Substitutions in an antibody Fv against a bacterial RNA-binding protein

The target is an RNA-binding protein from a Planctomycetota bacterium, possibly a single domain of it.

Target sequence: MAGSNEISRRDGLTLAQAVKAAGLAETGGQGKFIIREGQIRVNGVPETKPGAQLKVGDRIAMDGEPEWIVTE

Starting Fv, with heavy (HC) and light (LC) chains each numbered sequentially: VH: QVQLVESGGGVVQPGRSLRLSCAASGFDFDDHHMHWVRQTPDRGLEWVAIIGPDDLARFYADSVKGRFTISRDNYKNTLYLQMNSLRAEDTAVYFCARRQFDEFSGAGVLYWGQGTLVTVSS VL: DIQMTQSPSTLSASVGDRVTITCRASQSVDNVRAWYQQKPGKAPKLLIYKASKLATGVPSRFSGSGSGTEFTLTISGLQPDDFVTYYCLQSKSGRTFGQGTKVEIK

This is the structural model for those sequences.
């Protein structure tokens, strides 16, 4: 019954794109800002580079928000 | 004023299909993640499916994966749930929903439709 | 998957009482948790999100507290409209509701 929150990598996916796609930020600019501040964790570790490339299986988290997993 | 109006529910036999619709108004539909949540007769709430505005982000409950498809038409401001291979356990009231955004929040879904009843029985 | 256990299933109380409803999760959901109220025949209504934040228009007699593995909704000073059903939700990994607590008038 739980399911999982998924973001498709498709042709490639940056952290900034994933944050926007997951609805963790309202705008692309806000998304880059919260990433640079260290508010976004990838696999439990803060990632501050909006351009970081994500891989299938990566987990994206923000305090107070649902966790998302990158898929194909 | 945000409004969400579900339609398409009804009584169907197991194995059949139904398509639910949710007409949205009072907000910029194509900027928001949209949700389906169902409630079974024994009062179980279950988050069924979510779709992001650009179709990259999706969620399906394990119980419906492979049978249900969430989709949206941003031109018509309409959310859909295609329900195939229906089973008795899919009998529920289906709610269309949208989250309320507050700053950096994990806000739950605040805006709900009235629900549409789906009954799957012989 | 995260298992959720909500207790009690039914709670009898009087107007003015302070009541507490508990959810336990099989692993920590951090603050990615919420509480909903549902009146018969109506859609659920968000009460508490991000563990302890009140949703817009929710009276301050409702509060959320606890940990990511054991957390509570407290209603201080029950009112007639509060004798309805309450659900917890975790959304850290997937989305799981508790089974509900019906608050009944004694």
């Amino acid at each position: 019954m739980a399911g999982s929150n998924e973001i498709s990598r498709r042709d490639g996916l940056t952290l900034a794109q994933a944050v926007k796609a997951a609805g963790l930020a309202e705008t692309g600019g806000q998304g880059k800002f919260i990433i640079r501040e260290g508010q976004i964790r990838v696999n439990g570790v803060p990632e501050t580079k909006p351009g970081a490339q994500l891989k299938v299986g990566d987990r994206i988290a923000m305090d107070g928000e649902p966790e998302w997993i990158v898929t194909e | 004023q945000v409004q969400l109006v579900e339609s398409g529910g009804g009584v169907v036999q197991p194995g059949r299909s139904l398509r639910l619709s949710c007409a949205a108004s009072g907000f910029d539909f194509d900027d928001h993640h949209m949700h389906w949540v169902r409630q079974t007769p024994d009062r179980g709430l279950e988050w069924v499916a979510i779709i992001g505005p650009d179709d990259l982000a999706r969620f399906y409950a394990d119980s419906v994966k492979g049978r249900f498809t969430i989709s949206r038409d941003n031109y018509k401001n309409t959310l859909y749930l295609q329900m195939n291979s229906l089973r008795a356990e899919d009998t529920a009231v289906y709610f269309c929903a949208r989250r309320q955004f507050d700053e950096f929040s994990g806000a739950g879904v605040l805006y709900w439709g009235q629900g549409t009843l789906v009954t799957v029985s012989s | 998957d995260i298992q959720m256990t909500q207790s009690p299933s039914t709670l009898s109380a009087s107007v003015g009482d302070r009541v507490t409803i508990t959810c336990r999760a099989s692993q920590s959901v951090d603050n990615v948790r919420a509480w909903y109220q549902q009146k018969p025949g109506k859609a659920p209504k968000l009460l508490i999100y991000k563990a302890s934040k009140l949703a817009t228009g929710v009276p301050s007699r409702f509060s959320g507290s606890g940990s990511g593995t054991e957390f509570t909704l407290t209603i201080s000073g029950l009112q007639p409209d509060d004798f309805v059903t309450y659900y917890c939700l975790q959304s850290k990994s997937g989305r799981t509701f508790g089974q509900g607590t019906k608050v009944e008038i004694k």

All structures and binding effects here are predictions, not experimental findings.

Round 1 combines HC D31N, HC L56I and LC G94Q. HC Leu56 pairs its backbone with target Ser8 and packs against target Arg10 and Ala21. LC Gly94 grazes the target's N-terminus, and HC Asp31 has no steady contact. The variant's predicted binding is weaker than that of the incumbent, the best design so far. No reliable pose emerges, so contacts cannot explain the loss.

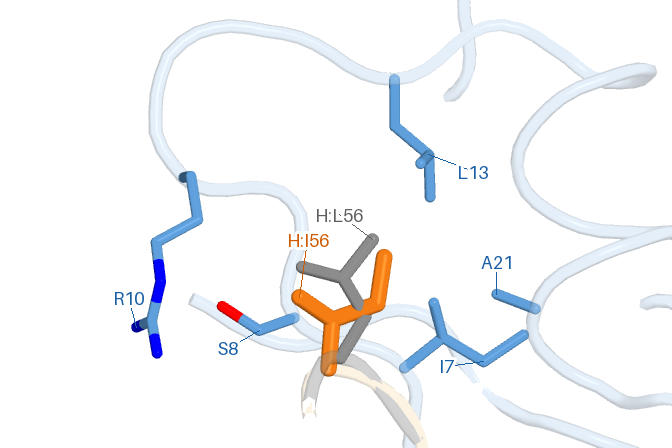
HC L56I beside target Ser8, Arg10 and Ala21, with the old side chain gray, the new one orange and target residues blue. Each close-up shows one of several predicted models, with close polar atoms joined by dashes; some don't hold up in repeat predictions, and the text doesn't count them.

Round 2 makes HC H33Q and P53T. HC His33 hydrogen-bonds to the backbone of target Ala21 and packs against target Ala22, while HC Pro53 makes no lasting contact. Predicted binding moves neither up nor down, and the incumbent stays. HC Gln33 bonds to the backbone of target Ala22, and HC Thr53 to those of target Lys20 and Ala21. The pose shifts and bonds to target Gly64 and Glu65 disappear, perhaps cancelling the gains.

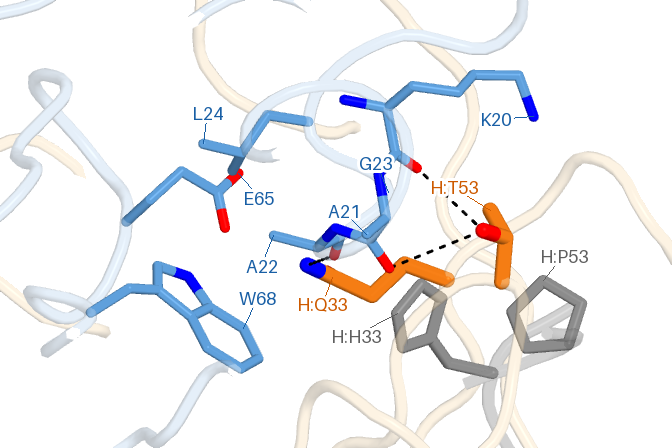
HC H33Q and P53T near target Lys20, Ala21 and Ala22.

Round 3 introduces HC L56Y and S105R with LC K50L and S91R. HC Leu56 lies against target Arg10 and Ala21, LC Lys50 rests on target Gly64, and both serines skim the target's loop around Glu65. These leave the Fv a far weaker predicted binder. Its placement is uncertain; three enlarged side chains may crowd the interface.

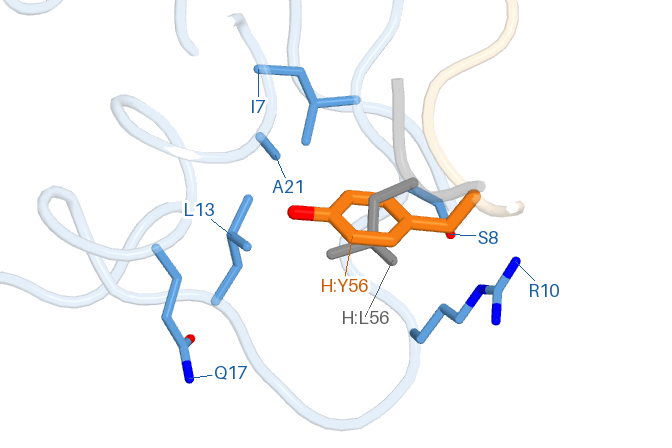
HC L56Y, overlaid on the earlier pose, near target Ser8, Arg10 and Ala21.

Round 4 tests HC H33F and R99A with LC R95M and T96F. HC His33 bonds to target Ala21, HC Arg99 forms a salt bridge with target Glu65, LC Arg95 bonds to target Asn5, and LC Thr96 brushes target Ala2. The mutant is expected to bind far less tightly than the incumbent. It has no dependable pose, plausibly because three polar contacts are removed together.

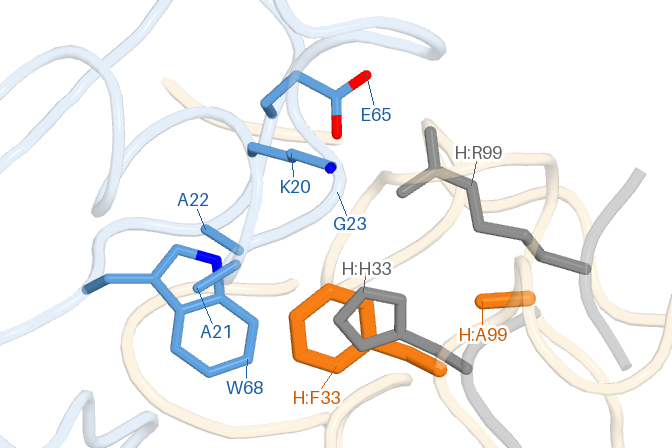
HC H33F and R99A, overlaid on the earlier pose, near target Ala21, Ala22 and Glu65.

Round 5 pairs HC S105G with LC V32N. HC Ser105 only grazes target Gly64 and Glu65, whereas LC Val32 packs against both and target Pro66. The predicted consequence for complex formation is a large loss. No clear pose results. Replacing a nonpolar packing group with an amide, which needs hydrogen-bond partners, may be costly.

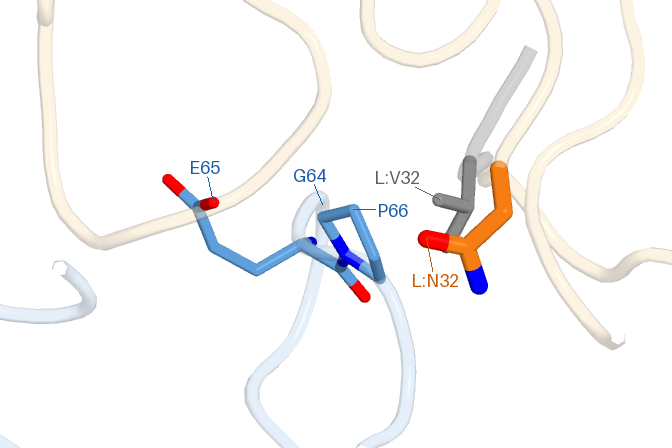
LC V32N, overlaid on the earlier pose, beside target Gly64, Glu65 and Pro66.

Round 6 brings together HC H33Q and LC G94Q, replacing the histidine on target Ala21 and Ala22 and the glycine near the target's N-terminus. The change seems to help predicted binding, and this variant becomes the incumbent. In a shifted pose, HC Gln33 bonds to the backbone of target Ala22 and packs against target Gly23. LC Gln94 packs against target Ala2 and bonds to the backbone of target Gly3. Flexible amides probably suit these small residues, whose main chain is accessible, though neither substitution is tested alone.

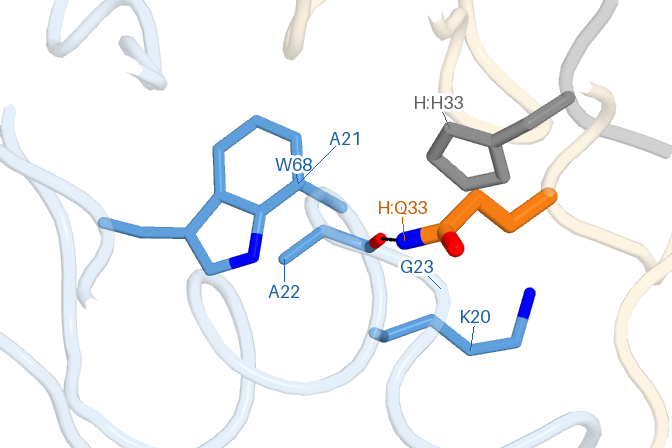
HC H33Q near target Ala21, Ala22 and Gly23.

Round 7 makes HC L56T, R99W and G106D with LC D30E. HC Leu56 retains its contacts, and HC Arg99 now bonds to the backbone of target Gly23 and Leu24 and bridges to target Glu26 and Glu65. HC Gly106 skims target Gln39 and Met62; LC Asp30 has no steady partner. This variant's modelled binding is far weaker than the incumbent's. The pose is unresolved. Tryptophan cannot replace arginine's salt bridges, and an added aspartate may be repelled by the acidic surface.

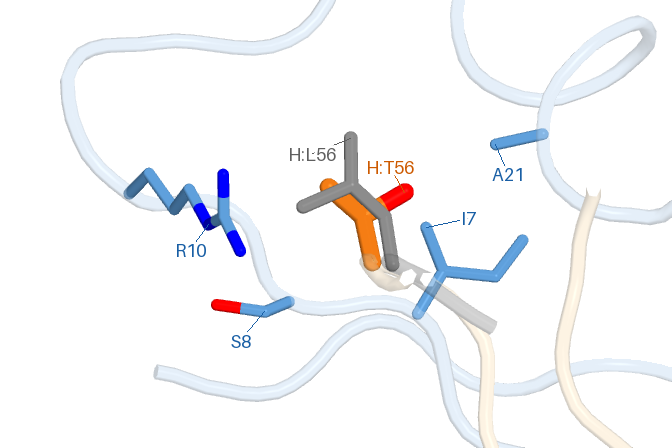
HC L56T near target Ile7, Ser8, Arg10 and Ala21.

Round 8 combines HC S105G with LC K92S. HC Ser105 now lacks steady contact, and LC Lys92 pairs its backbone with target Glu67. Predicted binding moves upward, giving a new incumbent. HC Gly105 has no steady partner and LC Ser92 only brushes the target, so their contacts do not explain the gain. It may be indirect, since HC Phe101 gains packing against target Leu24 and Ala25. That S105G is tolerated here casts suspicion on LC V32N in round 5.

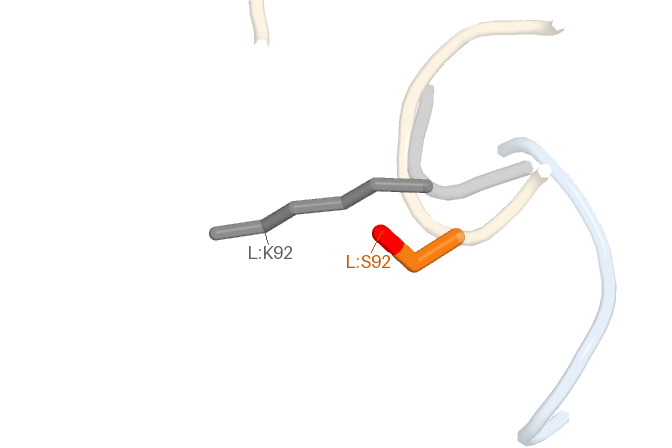
LC K92S, with the old binder overlaid on the new pose and no target residue close enough to draw.

Round 9 tries HC P53T and G106S. HC Pro53 now packs against target Ala21, and HC Gly106 grazes target Glu65. The pair leaves an about equally good predicted binder, and is not kept. HC Thr53 again bonds to target Lys20 and Ala21, HC Ser106 adds no contact, and HC Lys65 loses a bond to target Ser4. New hydrogen bonds may merely replace bonds to water.

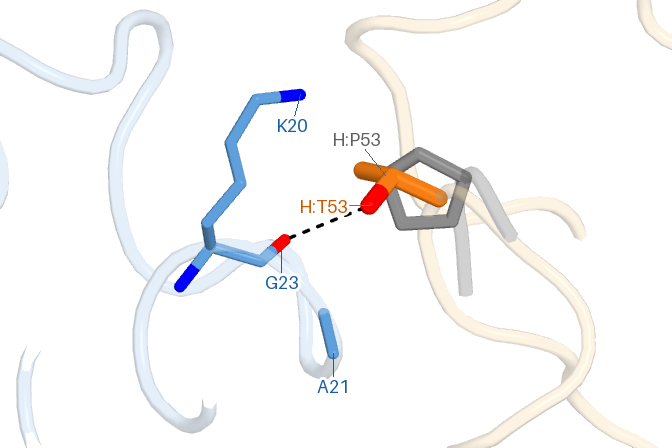
HC P53T near target Lys20, Ala21 and Gly23.

Round 10 makes HC F101Y and A107G with LC S91T. HC Phe101 covers target Gly23 through Glu26, HC Ala107 packs against target Pro66, and LC Ser91 skims that same loop. The mutant is predicted to bind more tightly and takes over as incumbent. HC Tyr101 keeps most of the packing and bonds to the backbone of target Gly23, LC Thr91 bonds to that of target Gly64, and HC Gly107 loses contact. Hydroxyl groups reaching exposed loop backbone are a plausible source of the gain.

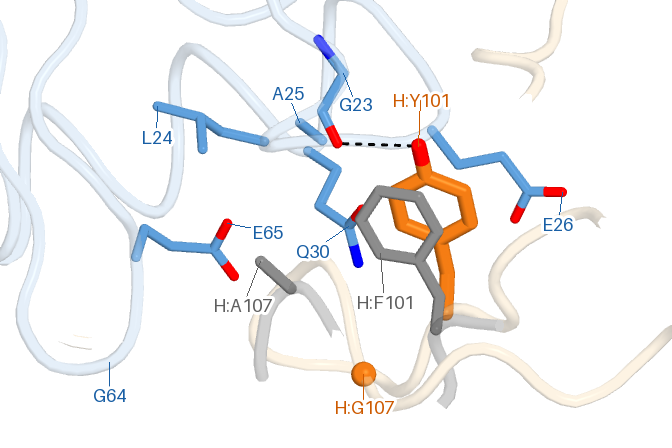
HC F101Y and A107G with target Gly23 through Glu26, Gly64 and Glu65.

Round 11 tests HC Y101T and F104N, replacing the tyrosine on the target's Gly23 loop and a phenylalanine resting on target Phe33. The computed effect on complex formation is about nil, so the incumbent stands. HC Thr101 packs against target Leu24 through Glu26 and bonds to target Glu26 and Gln30, while HC Asn104 makes only glancing contact. Neither ring appears essential, perhaps because the new bonds compensate.

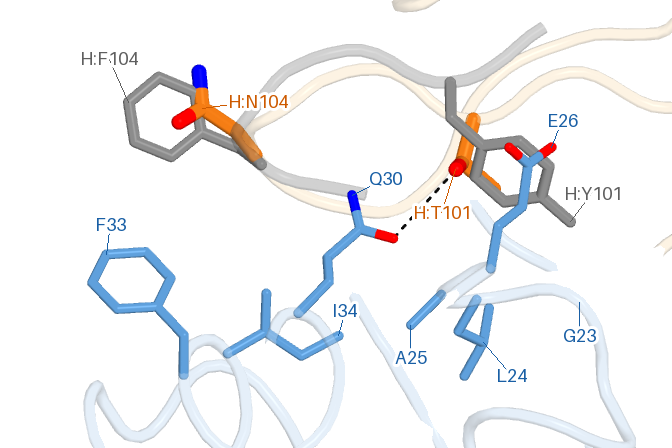
HC Y101T and F104N near target Glu26, Gln30 and Phe33.

Round 12 introduces HC D30S, P53T, L56I and R58K. HC Asp30 has no steady partner, and HC Pro53 now just brushes target Lys20 and Ala21. HC Leu56 and Arg58 pair their backbones with target Ser8 and Glu6. The change appears to help predicted binding, and all four are carried forward. Both pairings survive, HC Ile56 adds packing against target Ile7, HC Thr53 makes its familiar bonds, and HC Ser30 stays unengaged. Isoleucine favors extended backbone and may steady the pairing with the target strand. It also appeared in the round 1 loss, however, and P53T was in two ties, so credit belongs to the combination.

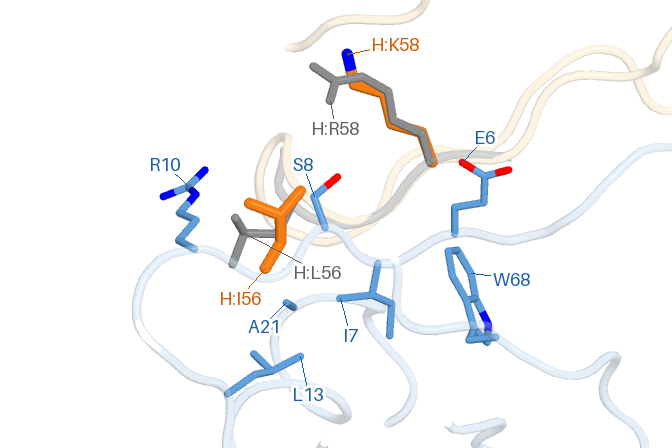
HC L56I and R58K along target Glu6, Ile7 and Ser8.

Round 13 makes HC G52L, I56V and R99L with LC R95K. HC Gly52 lies near target Ala21 through Gly23, HC Ile56 packs against target Ile7, Arg10 and Ala21, and both arginines bridge to target Glu65. This variant's predicted binding is far weaker than the incumbent's. No convincing pose is found. Lost charge at HC 99 and added bulk at HC 52 are both suspects.

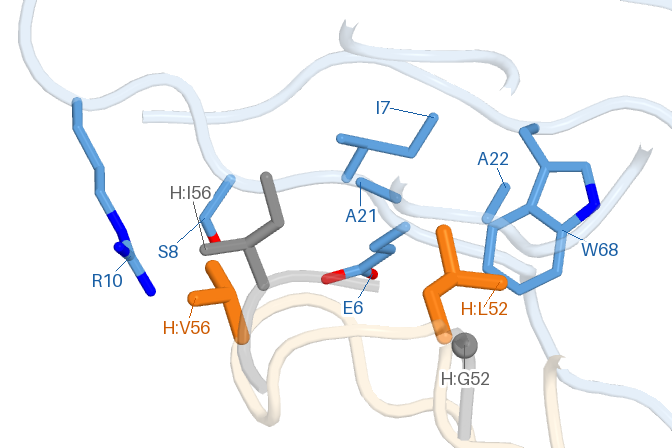
HC I56V and G52L, overlaid on the earlier pose, near target Ile7, Arg10 and Ala21.

Round 14 combines HC G52L, K58H and D102K. Besides the glycine near target Ala21, these replace residues whose backbones bond to target Glu6 and Gln30, respectively. Predicted binding moves sharply downward. The pose is again uncertain, and the recurrence of G52L suggests little room at that position.

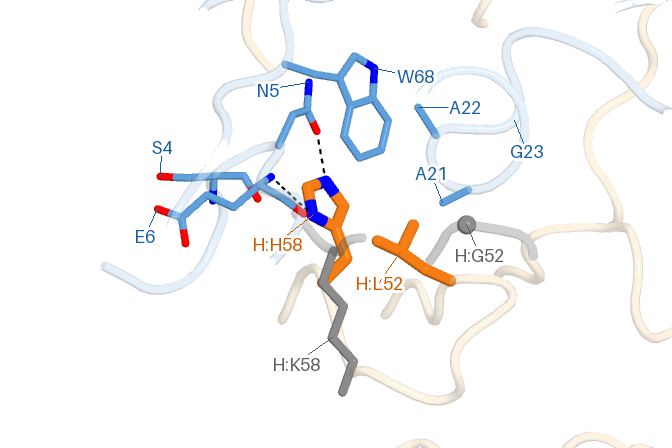
HC K58H and G52L near target Glu6, Ala21 and Ala22.

Round 15 tries HC D54Y with LC N31R and T91R. HC Asp54 brushes target Ala21, LC Asn31 brushes target Gly64, and LC Thr91 bonds to that glycine's backbone. These leave a much weaker predicted binder. Yet HC Tyr54 packs against target Ala21, LC Arg31 bonds to the backbone of target Asp63, and LC Arg91 bridges to target Glu65. The lost bonds from LC 91 to target Gly64 and LC Gln94 to target Gly3 may matter, but contacts poorly explain so large a drop.

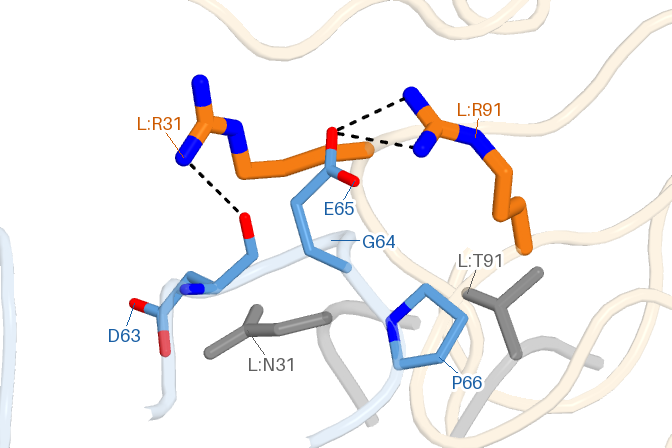
LC T91R and N31R beside target Asp63, Gly64 and Glu65.

Round 16 pairs HC G52T with F104M. The glycine skims target Ala21 through Gly23, and the phenylalanine now only grazes the target around Phe33. The mutant is expected to bind far less tightly than the incumbent. HC Thr52 packs against target Ala21 and HC Met104 against target Phe33, Glu37 and Gln39, but HC Thr53 and Lys58 lose their backbone pairings with target Ala21 and Glu6. A side chain at HC 52 probably displaces its loop.

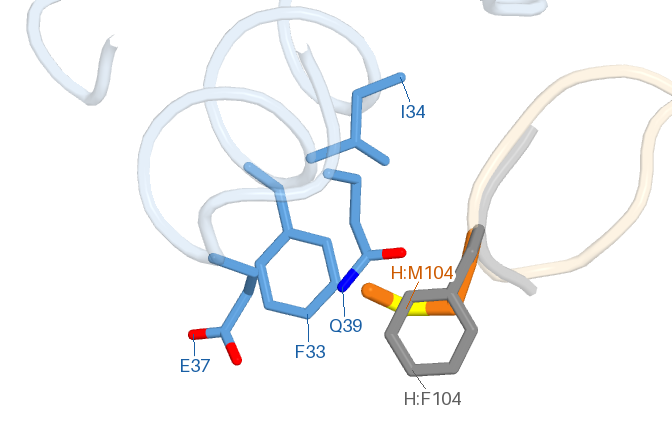
HC F104M near target Phe33, Ile34, Glu37 and Gln39.

The best design is that of round 12, predicted to bind far better than the start, with a confidently modelled interface. It carries HC D30S, H33Q, P53T, L56I, R58K, F101Y, S105G and A107G, and LC S91T, K92S and G94Q.

Final sequence: VH: QVQLVESGGGVVQPGRSLRLSCAASGFDFSDHQMHWVRQTPDRGLEWVAIIGTDDIAKFYADSVKGRFTISRDNYKNTLYLQMNSLRAEDTAVYFCARRQYDEFGGGGVLYWGQGTLVTVSS VL: DIQMTQSPSTLSASVGDRVTITCRASQSVDNVRAWYQQKPGKAPKLLIYKASKLATGVPSRFSGSGSGTEFTLTISGLQPDDFVTYYCLQTSSQRTFGQGTKVEIK

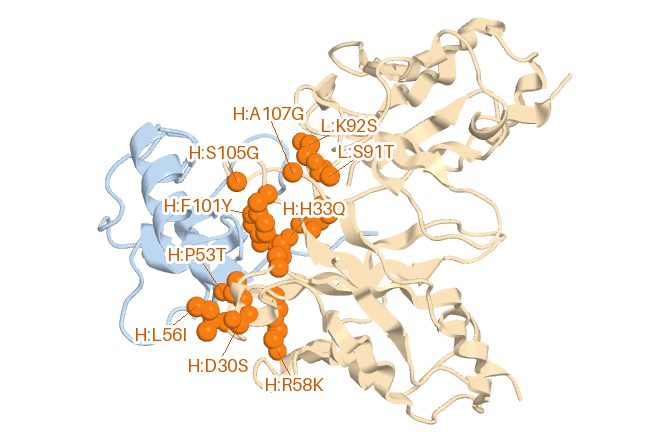
The final complex, with the target pale blue, the binder pale orange and substituted side chains as orange spheres.

The predictions favor a binder that reads this target's exposed backbone. HC 56 and 58 pair with target Ser8 and Glu6, with isoleucine or leucine packing at HC 56. Polar side chains reach the main chain elsewhere: HC Gln33 at target Ala22, HC Tyr101 (or a threonine) along the Gly23 loop, LC Thr91 at target Gly64 and LC Gln94 at target Gly3. HC Arg99 and LC Arg95 meet the charge of target Glu65, and LC Val32 supplies nonpolar packing nearby.

Although no substitution was tested alone, the predictions argue against replacing either arginine, giving HC Gly52 a side chain, making LC 32 polar or putting arginine at LC 91. They favor preserving the backbone hydrogen bonds over adding bulk for extra contacts.